# Nanobody mutations against an XkdX family protein

The target is an XkdX family protein from Lactobacillaceae, or possibly one domain of it.

Target sequence: MNLLEHYIQPGWTVTPLSDKEKQAMGKYSKLDWIHVNGKVDCYGSINKFQDIWIRSEWEDAVKQGYYMG

The binder is a nanobody of 125 residues.

Starting sequence: QVQLVETGGGLVQTGGSLRLSCKASGRDADLLRMGWFRQAPGKERDFVAKIIGDGVFITYADSVKGRFTISRDNASNMVYLLMNNLKPEDTAVYYCAAAGPRYVGRVSPSAFDYWGQGTQVTVSS

Modelled complex:
């Protein structure tokens, strides 16, 4: 599959996972998990997304302006 | 280390249903997230669904939302894909995939570390 650039649109929001949600991560529960809500432009198609990220990876993607899908 | 084996593929008529299963085995498996991909003839491997943790966080490709359901049973190291209202365009080899926490927000094949051998799903008109 070809990787697709997902260009992060302005106005995204993050919230941390709750303690119960972190428990769902098992041995990885101590990682800094966040919910991200936003929009991405992929080849001219702008779509809403909601997904789970590690905060540092999201911050890196925002700094880059896009992430590979 | 980790082996993934898909079962449950087959031939079904349009509108039908199938349930795919993926058994994970091996030592020290990093199975935080698991997913399903599919590859139709002449096309690249495309994302279908992923499930993270003990089943709370799920993402679907738009083309399958409302028709497919991913689930997992951590006690048996199984992941399932229930496929309802199947269409001929769902015809593909379906692959189970797994990875640890890195790149959790991505849905491309390169974001997954372990792959099964695939199971064929054929949807007839």
């Amino acid at each position: 599959m070809n990787l697709l650039e997902h260009y992060i649109q302005p106005g995204w929001t993050v919230t941390p996972l709750s303690d119960k949600e972190k428990q769902a991560m098992g041995k990885y529960s101590k990682l800094d998990w966040i919910h991200v809500n936003g929009k991405v432009d992929c080849y001219g198609s702008i779509n809403k997304f909601q997904d789970i990220w590690i905060r540092s990876e999201w911050e890196d993607a925002v700094k880059q302006g896009y992430y590979m899908g | 280390q980790v082996q993934l084996v898909e079962t449950g593929g087959g031939l079904v008529q349009t509108g039908g249903s199938l349930r795919l299963s993926c058994k994970a085995s091996g030592r020290d498996a990093d199975l935080l997230r698991m997913g399903w991909f599919r590859q139709a003839p002449g096309k690249e491997r495309d994302f279908v669904a992923k499930i993270i943790g003990d089943g709370v966080f799920i993402t679907y490709a738009d083309s399958v939302k409302g028709r497919f359901t991913i689930s997992r049973d951590n006690a048996s190291n199984m992941v399932y894909l229930l496929m309802n209202n199947l269409k001929p365009e769902d015809t593909a080899v379906y692959y189970c995939a797994a990875a640890g926490p890195r790149y959790v927000g991505r849905v491309s094949p390169s974001a997954f570390d372990y792959w099964g051998q695939g199971t064929q799903v054929t949807v007839s008109s």

The site includes helical target residues such as A24, M25 and E57, strand residues such as W33, D51 and W53, a loop bearing Y28, and both ends of the chain. Numbering runs sequentially along each chain and follows no antibody scheme.

Every structure and effect here is computed, and none is measured. Each variant is built on and compared with the reference, the best design so far. All mutations are in the binder.

## F57H

Problem: F57 in CDR2 rests against target L17, E21, M25, H35 and I52. Does F57H reduce binding?

Solution: Yes, it is predicted to. Histidine hydrogen-bonds to the target's Q50 backbone and touches its D51 and I52, leaving the rest of the patch. Binder V56 partly fills in, while binder D30 loses target Y28. A polar ring probably covers this largely hydrophobic patch less well.

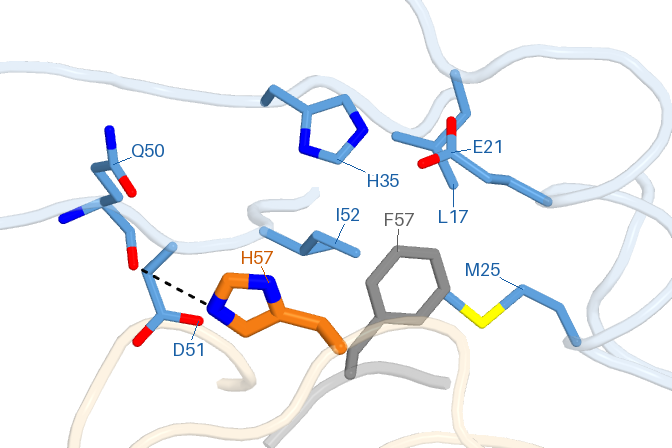
F57H beside target E21, M25, Q50, D51 and I52, with the old side chain gray, the new one orange and target residues blue. Throughout, dashed lines are the polar contacts of just the one model drawn; the text goes by what most predictions agree on, which may be fewer bonds.

## S108Q

Problem: S108 in CDR3 hydrogen-bonds to the backbone of the target's last residue, G69. Is binding increased, decreased or unchanged by S108Q?

Solution: Decreased, in the model. Glutamine touches G69 without hydrogen-bonding to it. That loss seems to outweigh gains elsewhere, including a salt bridge from binder R102 to target E57.

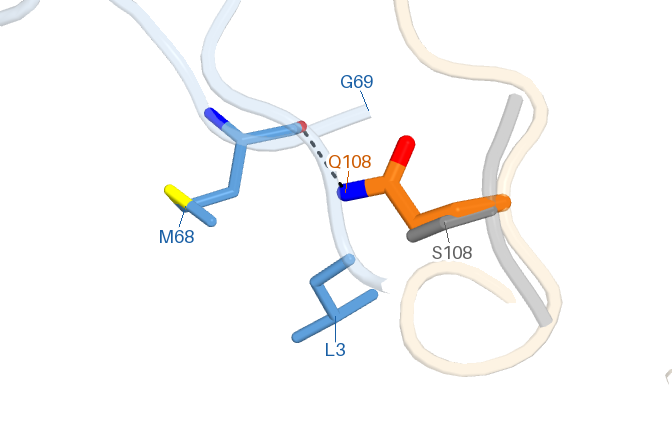
S108Q with target L3, M68 and G69.

## L32G and Y103D

Problem: L32 in CDR1 lies against target M25, Y28 and W33, while Y103 in CDR3 makes a backbone hydrogen bond to target E57. What do L32G and Y103D together do to affinity?

Solution: They lower predicted affinity sharply, and the binder cannot be placed reliably. Glycine removes a hydrophobic side chain, and aspartate brings negative charge near E57. Either could be responsible.

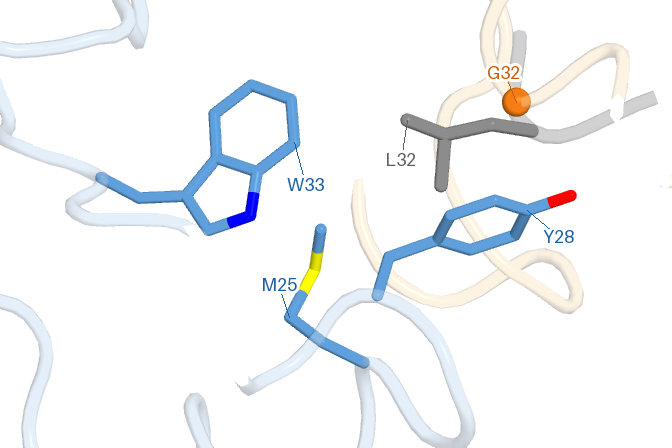
L32G with target M25, Y28 and W33.

## G105S

Problem: G105 in CDR3 only grazes target D51, I52, W53 and Y67. What is G105S likely to do to binding?

Solution: Likely enhance it, so this variant becomes the reference. Serine meets target D51 and hydrogen-bonds to the target's I52 backbone, plausibly using space that glycine leaves empty. Elsewhere, binder R102 pairs with target E57, binder Y103 reaches target W53, and binder D30 trades target Y28 for a salt bridge with K27. The salt bridge from binder K50 to target D51 disappears.

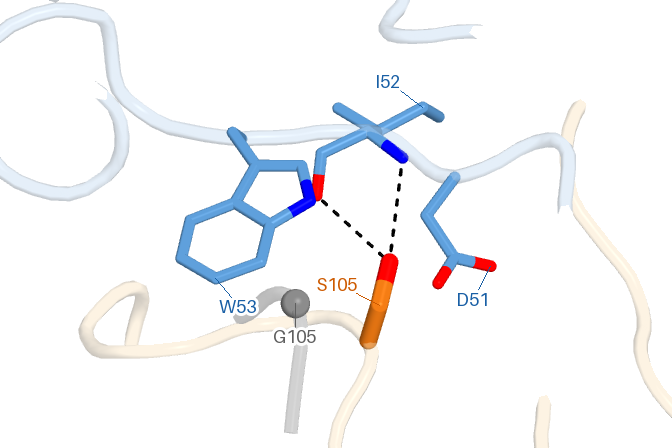
G105S with target D51, I52 and W53.

## P101F

Problem: P101 in CDR3 sits against target Y28, L31 and W33. If we introduce P101F, should we expect improvement?

Solution: No, expect no meaningful change. Phenylalanine keeps target Y28 and L31 and swaps W33 for I54, apparently an even exchange of hydrophobic contact. The reference keeps proline.

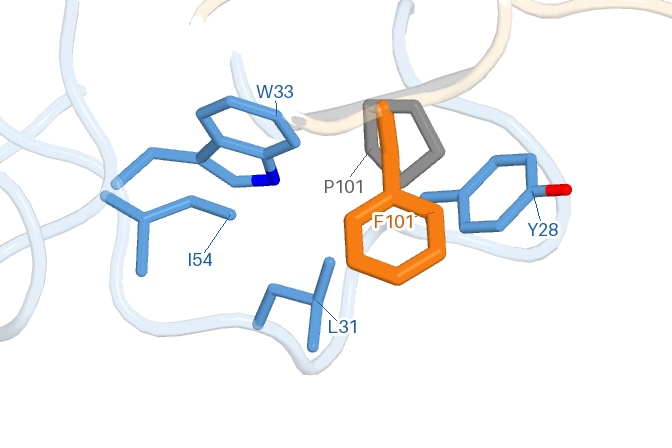
P101F with target Y28, L31, W33 and I54.

## G53S and Y103K

Problem: G53 in CDR2 brushes target A24. Binder Y103 lies against target W53 and E57, with a backbone hydrogen bond to the latter. Do G53S and Y103K leave binding unchanged?

Solution: No, predicted binding falls steeply, and both are discarded. The new serine hydrogen-bonds to the target's A24 backbone. Lysine keeps the backbone bond but loses tyrosine's packing, and binder S105 and R106 lose their hydrogen bonds to target I52 and M68. Removing the ring may unsettle CDR3, although G53S could share the blame.

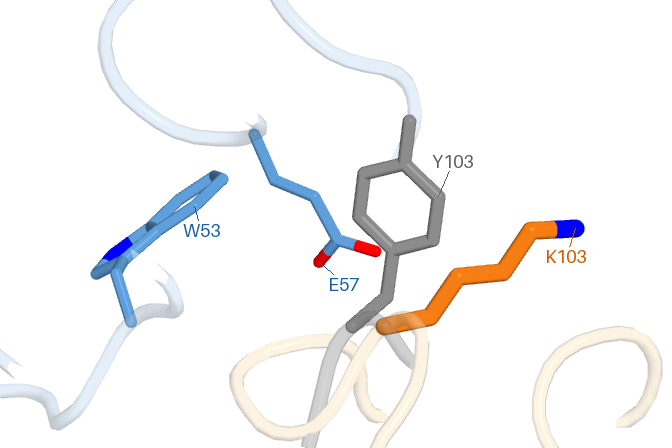
Y103K with target W53 and E57.

## S105P

Problem: Binder S105 touches target D51 and hydrogen-bonds to the target's I52 backbone. Does S105P reduce binding?

Solution: Yes, the predicted loss is large, and no dependable binding arrangement emerges. Proline has neither a hydroxyl nor a backbone NH, and its ring restricts the backbone, so it may force CDR3 out of shape.

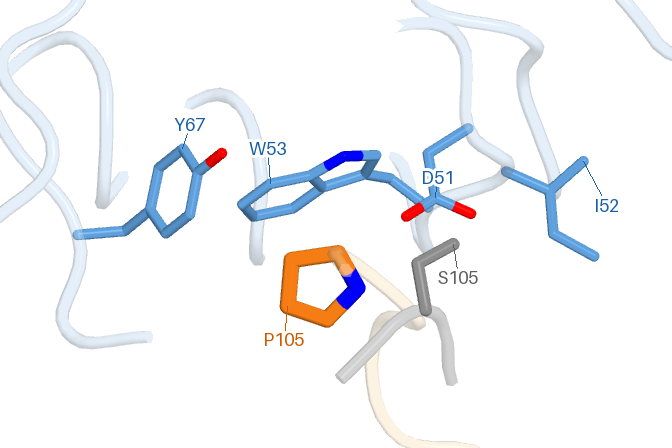
S105P with target D51, I52, W53 and Y67.

## V56L and S105F

Problem: V56 in CDR2 touches target A24, and binder S105 contacts target D51 and the I52 backbone. Is binding increased, decreased or unchanged by V56L with S105F?

Solution: Increased, by prediction, and both enter the reference. Leucine reaches target E21 as well as A24. Phenylalanine gives up serine's hydrogen bond but lies against target D51, W53 and Y67, while binder F57 loses target L17. Burying more surface, some of it aromatic, is a plausible reason, but the two contributions cannot be separated.

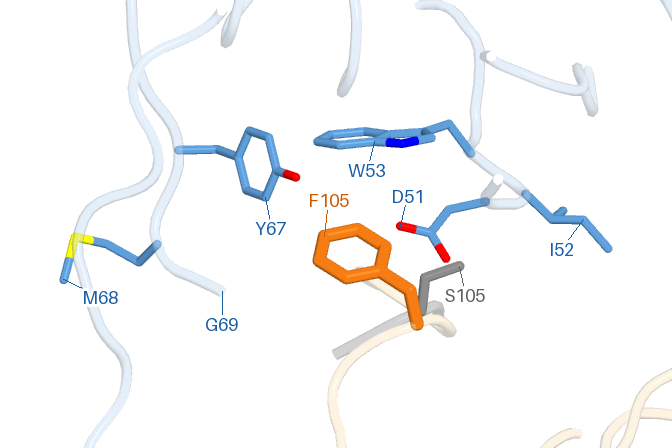
S105F with target D51, I52, W53 and Y67.

## S108R

Problem: In the current reference, binder S108 hydrogen-bonds to the target's M1 backbone and touches its L3. What does S108R do to affinity?

Solution: Nothing meaningful; computed affinity holds steady, and serine stays. Arginine loses the hydrogen bond but lies along target L3 and L4. Its long aliphatic stem may make up the difference.

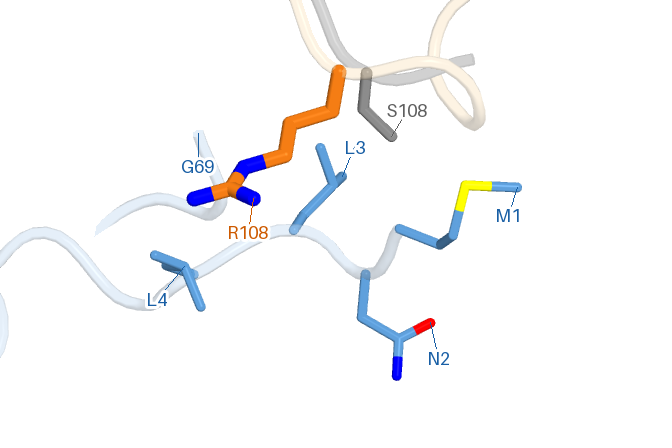
S108R with target M1, L3 and L4.

## R102K and F105I

Problem: R102 in CDR3 forms a salt bridge with target E57, and binder F105 rests on target D51, W53 and Y67. What are R102K and F105I likely to do to binding?

Solution: Likely diminish it greatly, so neither is kept. Lysine hardly reaches target E57. Isoleucine retains phenylalanine's partners, but binder Y103 loses target W53. The weakened link to E57, a poorer fit of the branched side chain, or both may be the cause.

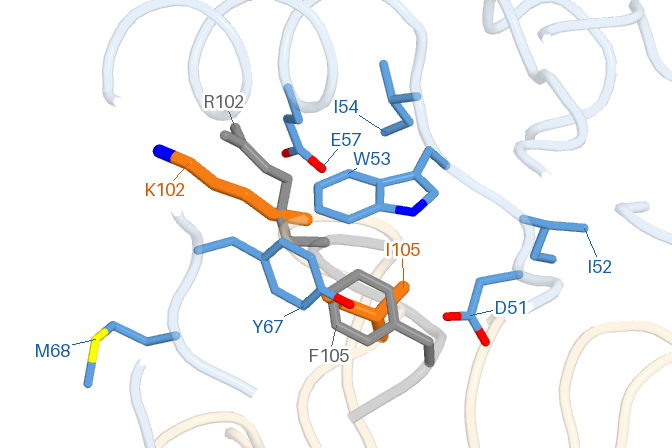
R102K and F105I with target D51, W53, E57 and Y67.

## R102H

Problem: Binder R102 pairs with the charge of target E57. If we introduce R102H alone, should we expect improvement?

Solution: Yes, improvement is expected, and H102 joins the reference. Histidine both hydrogen-bonds to target E57 and packs against it, though binder Y103 loses its backbone bond there. A close fit with a compact ring seems to be worth more here than a salt bridge from a flexible chain.

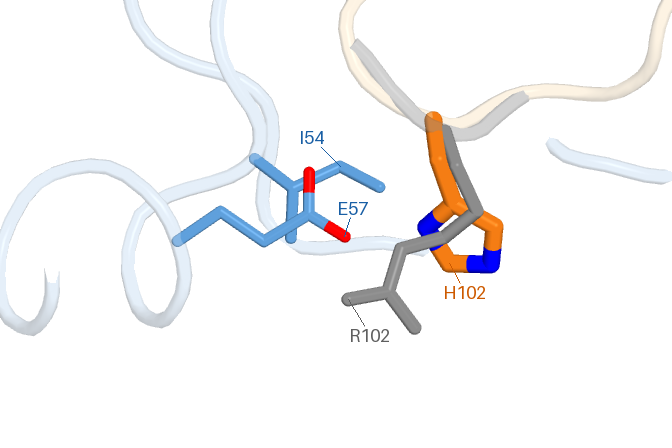
R102H with target I54 and E57.

## P101L

Problem: Binder P101 still touches target Y28, L31 and W33. Does P101L leave binding unchanged?

Solution: No, modelled binding goes down, and proline stays. Leucine keeps target Y28 and L31 but loses W33 without gaining I54 as phenylalanine does, which may explain the difference. Binder D30 also stops packing against target K27, while binder F57 regains target L17.

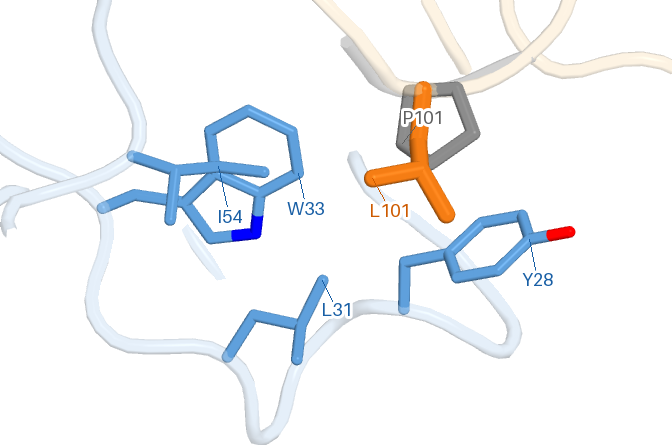
P101L with target Y28, L31, W33 and I54.

## D54Y

Problem: D54 in CDR2 touches target A24, and their backbones share a hydrogen bond. Does D54Y reduce binding?

Solution: No, predicted binding holds, and the reference is unchanged. Tyrosine packs against target G26 instead, and binder L56 picks up target K20. The backbone bond survives, which probably explains why such a different side chain is tolerated.

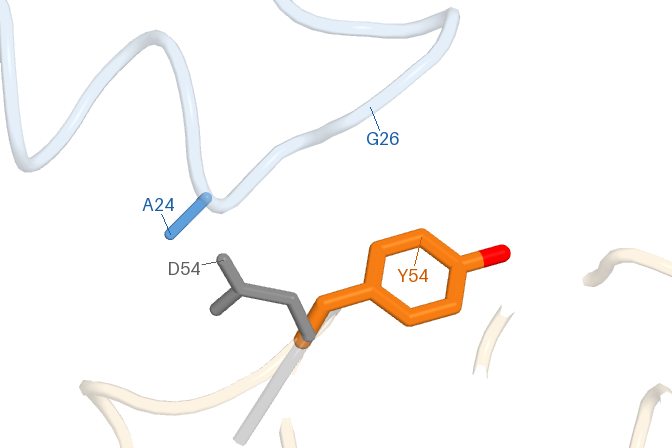
D54Y with target A24 and G26.

## F105Y

Problem: Binder F105 lies against target D51, W53 and Y67. Is binding increased, decreased or unchanged by F105Y?

Solution: Decreased, according to the prediction, so phenylalanine stays. Tyrosine touches the same residues, so its own contacts do not explain the decline. Binder Y103 regains its backbone bond to target E57 but loses W53, hinting that the added hydroxyl disturbs neighbouring packing.

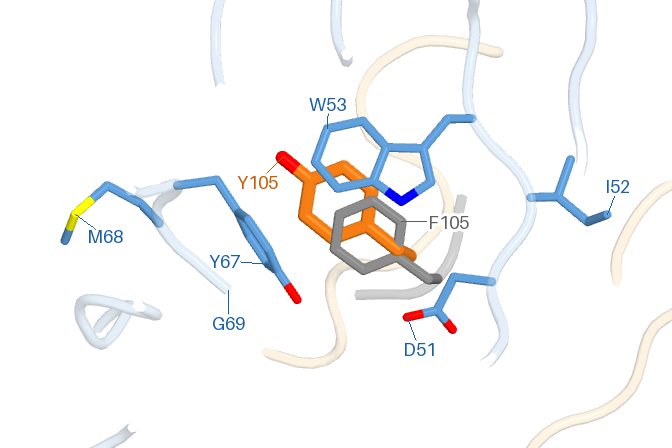
F105Y with target D51, W53 and Y67.

## D28V and P109A

Problem: D28 in CDR1 only skims target K27, as P109 in CDR3 does target M1. What do D28V and P109A do to affinity?

Solution: Nothing meaningful is predicted, and neither is adopted. Valine finds no lasting contact, and alanine remains marginal to target M1. Binder D30 trades packing against target K27 for a backbone hydrogen bond to Y28. Both mutations seem too peripheral to matter much.

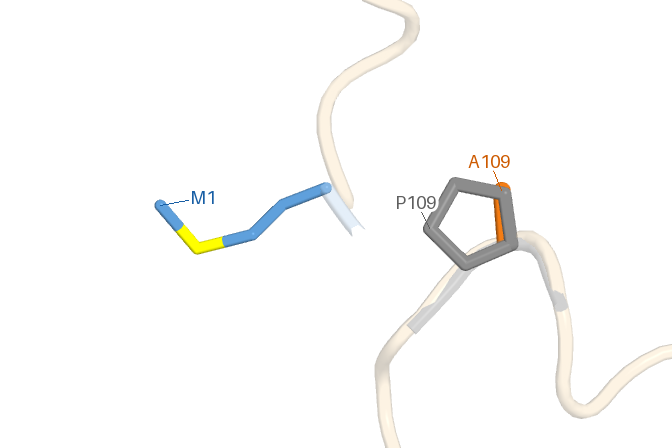
P109A with target M1.

## F105R and S108R

Problem: Binder F105 covers target D51, W53 and Y67, while binder S108 contacts target M1 and L3. What are F105R and S108R likely to do to binding?

Solution: Likely diminish it severely. The binder shifts, and neither arginine stays in contact with the target. Binder V104 loses target W33 and I52, and binder Y103 stops packing against target E57. Since S108R alone is neutral in an earlier reference, the likelier cause is F105R, which puts a charge on a largely aromatic patch.

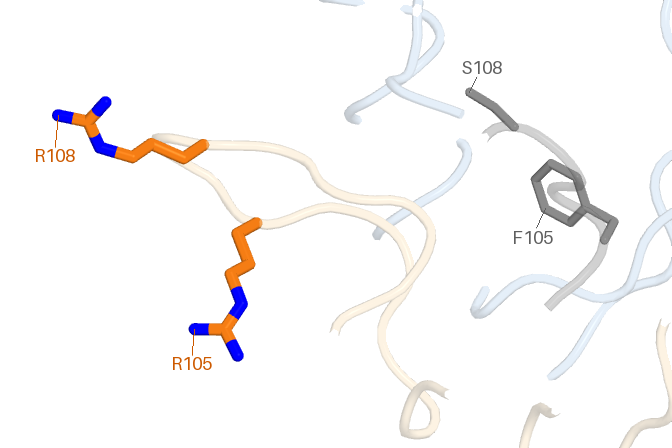
F105R and S108R, with the old binder laid onto the new pose and no target residue close enough to draw.

## The final design

The best design is the R102H variant, which differs from the start by V56L, R102H and G105F. Its predicted binding is far better than the starting design's, and its interface is modelled with confidence.

Final sequence: QVQLVETGGGLVQTGGSLRLSCKASGRDADLLRMGWFRQAPGKERDFVAKIIGDGLFITYADSVKGRFTISRDNASNMVYLLMNNLKPEDTAVYYCAAAGPHYVFRVSPSAFDYWGQGTQVTVSS

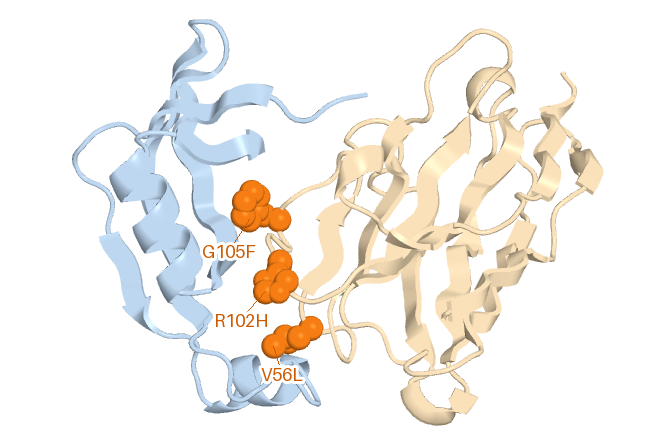
The whole final complex, with the target pale blue, the binder pale orange and side chains that differ from the start as orange spheres.

## What this target wants from a binder

The predictions favor hydrophobic cover across the site. Binder L32 and P101 cover target Y28 and W33, binder L56 and F57 lie along the helix bearing target E21, A24 and M25, and binder V104 meets target W33 and I52. Position 57 prefers phenylalanine to histidine, and position 101 accepts proline or phenylalanine better than leucine.

In CDR3, the favored arrangement has F105 against target W53 and Y67, Y103 against target W53 and E57, and H102 hydrogen-bonded to E57. The support for F105 comes from a paired gain with V56L and from its advantage over tyrosine.

The predictions argue against proline or tyrosine at binder position 105 and glutamine at 108. Isoleucine or arginine at 105, lysine at 102, aspartate or lysine at 103, glycine at 32 and serine at 53 are also suspect, though each is tested only in a pair. There appears to be more freedom at binder positions 28 and 109, and at 54, where the hydrogen bond to the target comes from the backbone.